Researcher: The target is a pyridoxamine 5'-phosphate oxidase family protein from Nocardioidaceae.

Target sequence: MSEPVQLSYWQCESILRAEVLGRIAFSAPDGPHIVPINYSVVDETIIVRTSPDSLLAAHGCGVTVAFEVDYINHAHRRGCSVVARGETEVVTDPAVAAHIHRVWEPRPWVGGTRPLLLRLRWSELSGRQLDPSWDPLSEVPVRRTESRPR

Starting minibinder: GISITEWSLDVEVNGRKYTLDFTLYVDDDEEEDLITKELTMYIESEGGFITEDDEKKILEIYNKLADYYLN

Here is the predicted structure of the unmutated complex.
Amino acid sequence: MSEPVQLSYWQCESILRAEVLGRIAFSAPDGPHIVPINYSVVDETIIVRTSPDSLLAAHGCGVTVAFEVDYINHAHRRGCSVVARGETEVVTDPAVAAHIHRVWEPRPWVGGTRPLLLRLRWSELSGRQLDPSWDPLSEVPVRRTESRPR
Amino acid sequence: GISITEWSLDVEVNGRKYTLDFTLYVDDDEEEDLITKELTMYIESEGGFITEDDEKKILEIYNKLADYYLN
């Protein structure tokens, strides 16, 4: 019986940049919470939007959280998952918020409200795949994006 | 204005052949005074298998191209 294969950093990062829905896990006074949430990757951070009134806003800011995404190819019964861990921060700088909106708006998901922007700068990326006979980079692209003033 | 350029490279790494498919996206937004560039690579491999050493070498190629096109 083979063990699940640990993904490389590049495999993990590529999967994070390719998906749009993940799960954020954080601790609250009543225990751990997991919230499914749309996200974007901007530079080397995960950006999520949440209501200022949410439990995530109340308990998931300025603390270490975990974020998880899946990649699944149902046709070939292939899949893997990535977990990012790091500290969150509220985005308050208007210039940073503008940059985030520029990156996010070409790929809109759910939302129309003006929510709290929460940024997770990961310090750890780990991932696992169930089928060691393939490399996720054969199905998920590698990409880098740069934006700058003219 | 938006431009998209696509090309492929056939490479041999440690005796194994791969096709690297690239897309360069450039959004030169004069209204926002901003240029956005993105380099995307797909790796074509037989059966989806890429050895760890080959992956590392292919990623080195990618990073050199990204440094060139995005800077």

Modeller: All structures and outcomes here are computed predictions, untested by experiment.

Researcher: With F49S and L59Y in the binder, is binding stronger or weaker?

Modeller: Much weaker, by prediction. Helix residue L59 originally nestles against target W10, L137 and V142, while loop residue F49 grazes target S133 and W134. The candidate has no reliable placement; tyrosine may fit that hydrophobic patch poorly.

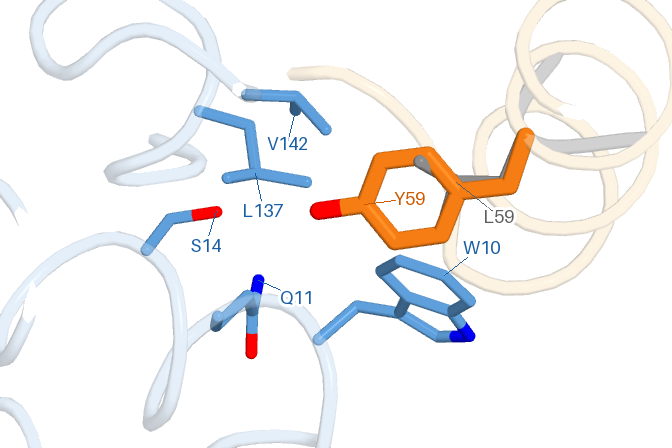
L59Y overlaid on the earlier pose near target W10, L137 and V142, with the old side chain gray, the new orange and target residues blue. In every panel, a dashed line is a polar contact in that particular model; a bond that most other predictions lack is treated as absent in the text.

Researcher: Do E38Y, N63V and A66Y improve or spoil binding?

Modeller: They are predicted to spoil it badly. Strand residue E38 starts with a salt bridge to target R107 and a hydrogen bond to target T145. On the helix, N63 meets target W10 and A66 meets target R144. No dependable pose emerges, perhaps through lost charge or added bulk.

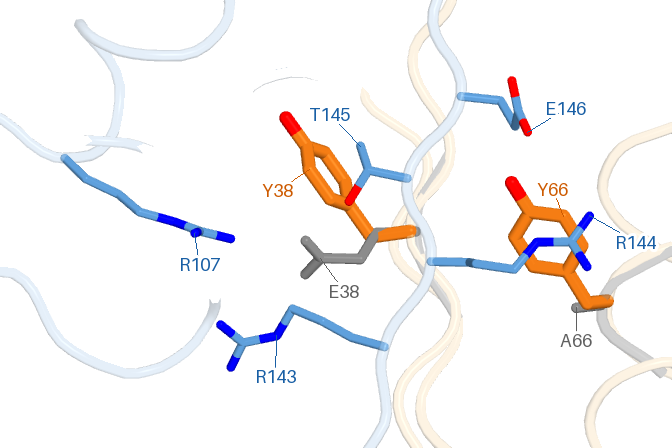
E38Y and A66Y overlaid on the earlier pose near target R107, R144 and T145.

Researcher: Characterise the effect of Y42F with L59V.

Modeller: Unfavourable: modelled binding suffers. Strand residue Y42 originally rests on target P141. Valine may fall short of the patch L59 reaches, but the new pose is too uncertain to tell.

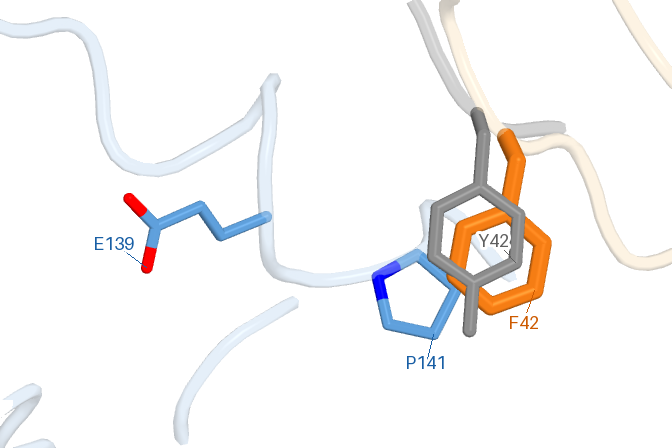
Y42F beside target E139 and P141.

Researcher: Should the combination L39R, Y42F and I43E be avoided?

Modeller: Yes, predicted binding drops sharply. L39 normally pairs its backbone with target R144, and I43, along the same strand, brushes target L137 and S138. Arginine beside the target's arginines could be repelled, though there is no trustworthy pose to inspect.

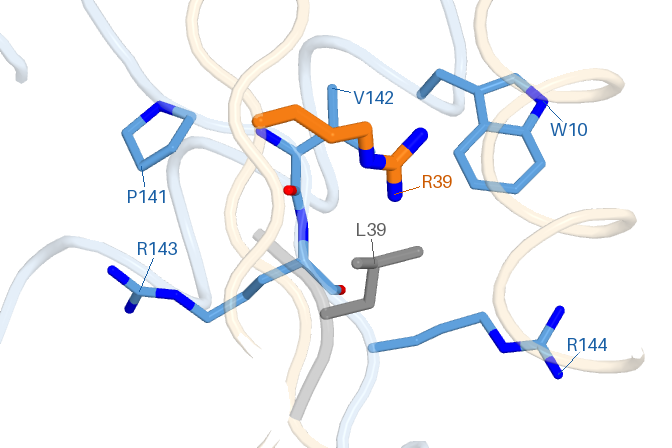
L39R overlaid on the earlier pose near target V142, R143 and R144.

Researcher: Should I prioritize D27F, I43V and L70F?

Modeller: No, expected binding falls. Replacing strand residue D27 removes a salt bridge to target R102. V43 settles against target L137, and helix residue F70 keeps leucine's contacts with target R144 and E146, adding a backbone hydrogen bond to target R148. The lost charge pairing may outweigh these gains.

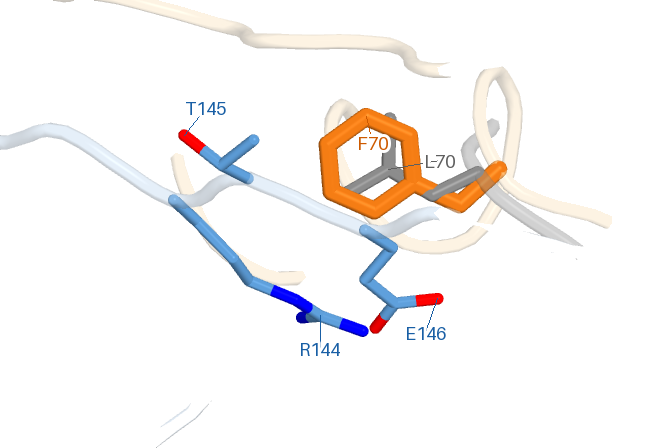
L70F beside target R144, T145 and E146.

Researcher: Stronger or weaker with E38N and I43W?

Modeller: Far weaker, as modelled. Asparagine cannot keep E38's salt bridge to target R107, and tryptophan may crowd target L137. Without a credible pose, both explanations are tentative.

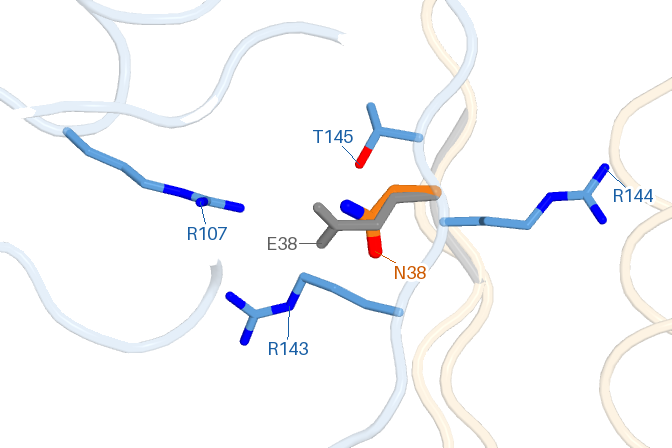
E38N overlaid on the earlier pose near target R107, R143 and T145.

Researcher: Do D33N, Y42F and N63D help or hurt?

Modeller: They hurt predicted binding. Strand residue 33 keeps its backbone bond to target R150 but loses the salt bridge and packing there. D63 gives up asparagine's contact with target W10. F42 adds contact with target E139, apparently too little to compensate.

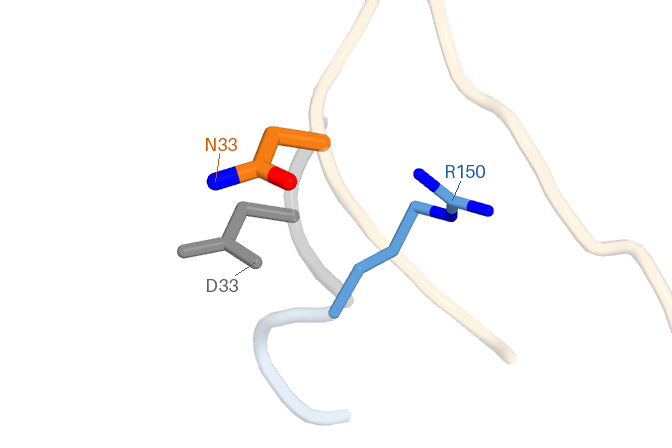
D33N beside target R150.

Researcher: How would you characterise E38A with L39Q?

Modeller: Very unfavourable for computed binding, with no convincing pose. Alanine cannot make E38's polar contacts with target R107 and T145. Glutamine could retain L39's backbone bond, so the contacts leave its role unclear.

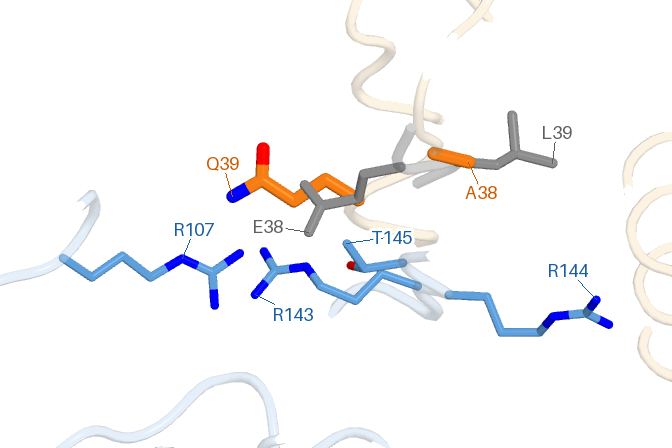
E38A and L39Q overlaid on the earlier pose near target R107, R144 and T145.

Researcher: Should I steer clear of E30I, L34A and L59F together?

Modeller: Yes, predicted binding plunges and the placement becomes uncertain. Loop residue E30 originally just skims target R150, whereas strand residue L34 lies against target S147 and R148. Alanine may lose that packing, and phenylalanine may fit poorly in L59's place. The starting design remains the running best.

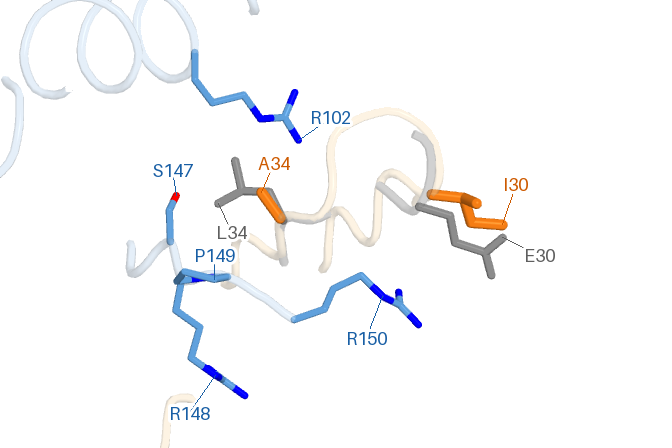
L34A and E30I overlaid on the earlier pose near target S147, R148 and R150.

Researcher: Does E55D with Y62F deserve priority?

Modeller: Yes, predicted binding rises greatly, making this the running best. Helix residue E55 hydrogen-bonds to target Q11 but sits near the like-charged target D135. The shorter D55 instead touches and hydrogen-bonds to target W10, plausibly easing repulsion. Along the helix, F62 loses tyrosine's hydrogen bond to the target R144 backbone but still covers target V142, R143 and R144. Both substitutions carry forward, and neither can be credited alone.

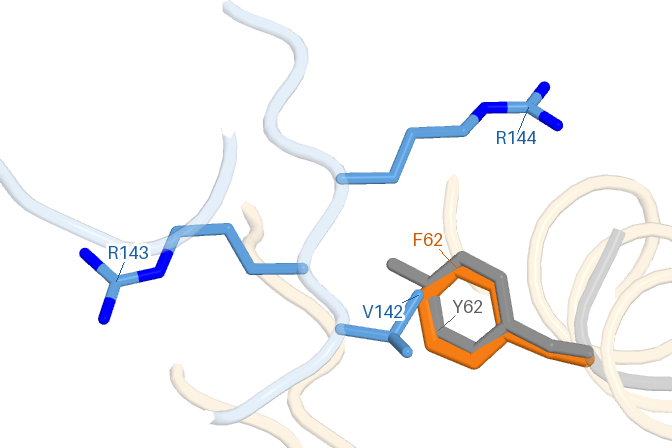
Y62F near target V142, R143 and R144, with the old binder overlaid on the new pose.

Researcher: Is binding stronger or weaker after adding I50F, E52Q and L59M?

Modeller: Much weaker in the prediction. Loop residue 50 keeps target D135 and L137 but loses target S138, while Q52 touches target W10 as glutamate does. M59 retains target V142 but leaves W10, and binder D55's hydrogen bond disappears. A looser fit around that tryptophan may contribute.

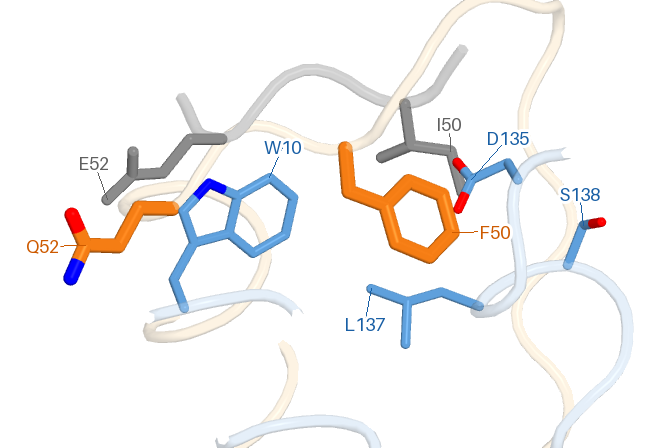
I50F and E52Q beside target W10, D135, L137 and S138.

Researcher: Do D33N and Y42K tend to improve binding or spoil it?

Modeller: They are expected to spoil it. N33 keeps only the backbone bond to target R150. Y42 spans target E139, V140 and P141, whereas lysine touches just E139, suggesting that a ring suits this surface better.

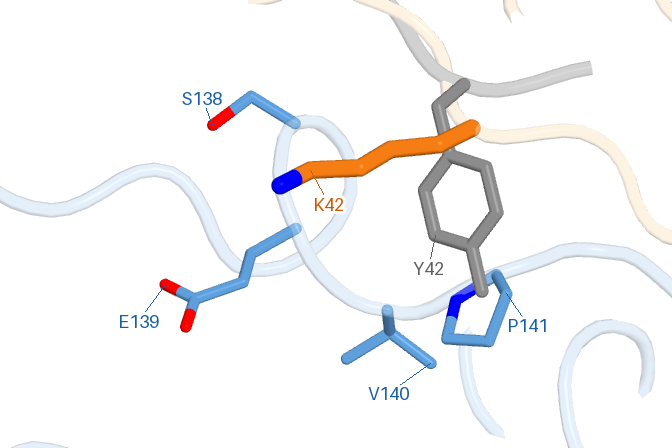
Y42K beside target E139, V140 and P141.

Researcher: What is the effect of D28A with D33H?

Modeller: Unfavourable: predicted binding declines. Strand residue 28 loses its salt bridge to target R150, and H33 keeps the backbone bond but not the packing there. That arginine seems to prefer acidic neighbours.

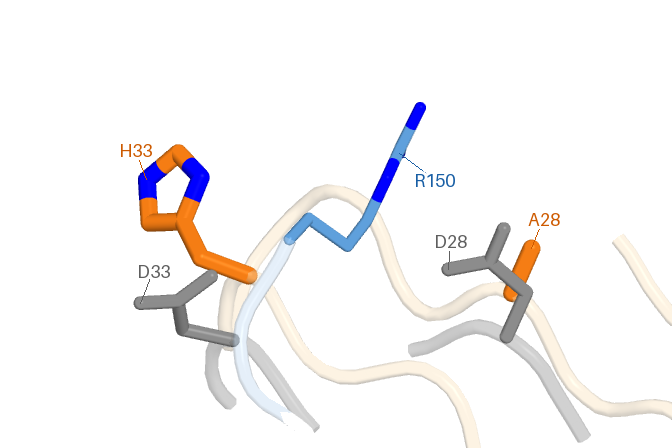
D33H and D28A beside target R150.

Researcher: Is a candidate with D29L, I35M and E38D one to avoid?

Modeller: Yes, modelled binding drops steeply. Position 29 only grazes target R150 either way. Strand residue 35 keeps its backbone bond to target R148 but stops packing against R150. D38 retains the hydrogen bond to target T145 and gains a salt bridge to target R143. Elsewhere, binder Y42 and F49 lose packing and D55 nears target D135, so a wider shift may be responsible.

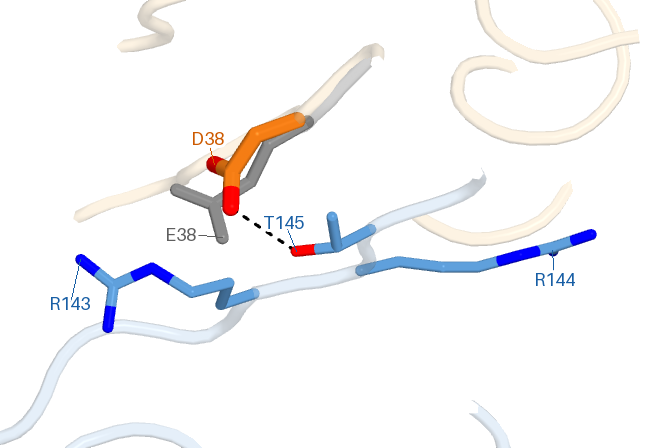
E38D near target R143 and T145, with the old binder overlaid on the new pose.

Researcher: Should I favor E32A, D55H and L65A when choosing what to make?

Modeller: Yes, predicted binding rises, and all three enter the running best. H55 gives up aspartate's hydrogen bond but lies against both target W10 and L137. A ring without negative charge may suit that patch. Positions 32 and 65 make no steady target contact before or after, though they could contribute indirectly.

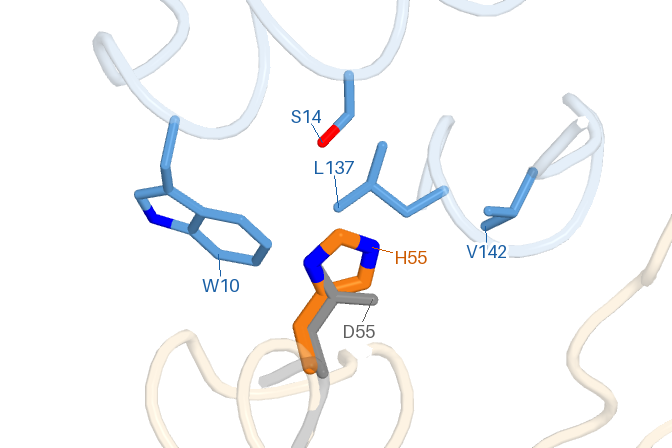
D55H beside target W10 and L137.

Researcher: With T40I, H55Y and K56E, stronger or weaker?

Modeller: Far weaker, by prediction. Strand position 40 goes from a glancing touch to packing against target P141. Y55 adds target S14 and V142 to histidine's contacts, and helix residue E56 reaches target W10 where lysine has no steady partner. These added contacts do not explain the decline.

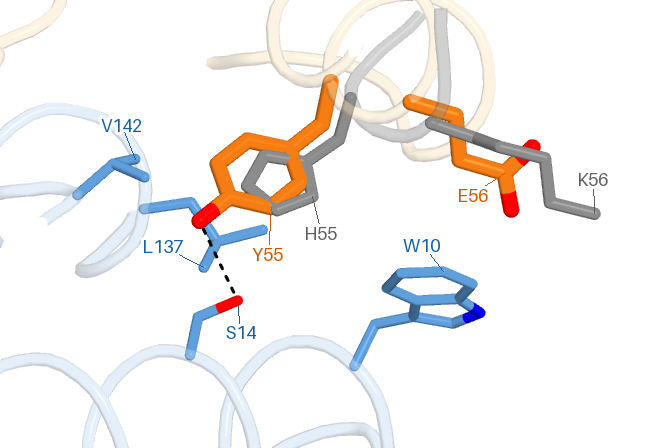
H55Y and K56E beside target W10, S14, L137 and V142.

Researcher: Which design is best overall?

Modeller: The one carrying E32A, E55H, Y62F and L65A relative to the start. Its predicted binding is far better, and its interface is modelled with confidence.

Final sequence: GISITEWSLDVEVNGRKYTLDFTLYVDDDEEADLITKELTMYIESEGGFITEDDHKKILEIFNKAADYYLN

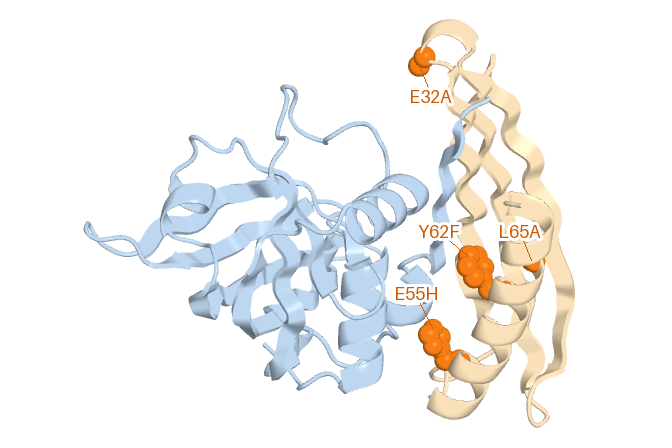
The final complex, with the target pale blue, the binder pale orange and side chains differing from the start as orange spheres.

Researcher: What does this target want from a binder?

Modeller: The predictions favor a strand whose residues 33, 35, 37, 39 and 41 pair backbones with the target's V142 to R150 stretch. Acidic side chains meet the target's arginines: binder D27 and D29 with R107, D28 with R150, E38 with R143, and D67 with R144.

They also favor hydrophobic or ring-shaped side chains alongside: Y42 over target P141, I50 on target L137, H55 against target W10 and L137, and L59 and F62 on target V142.

They disfavor candidates that strip acids near target R150, replace binder E38 or L59, or put polar residues at binder position 39. Those substitutions all come in combinations, so individual blame is uncertain, and extra contacts alone do not ensure better predicted binding.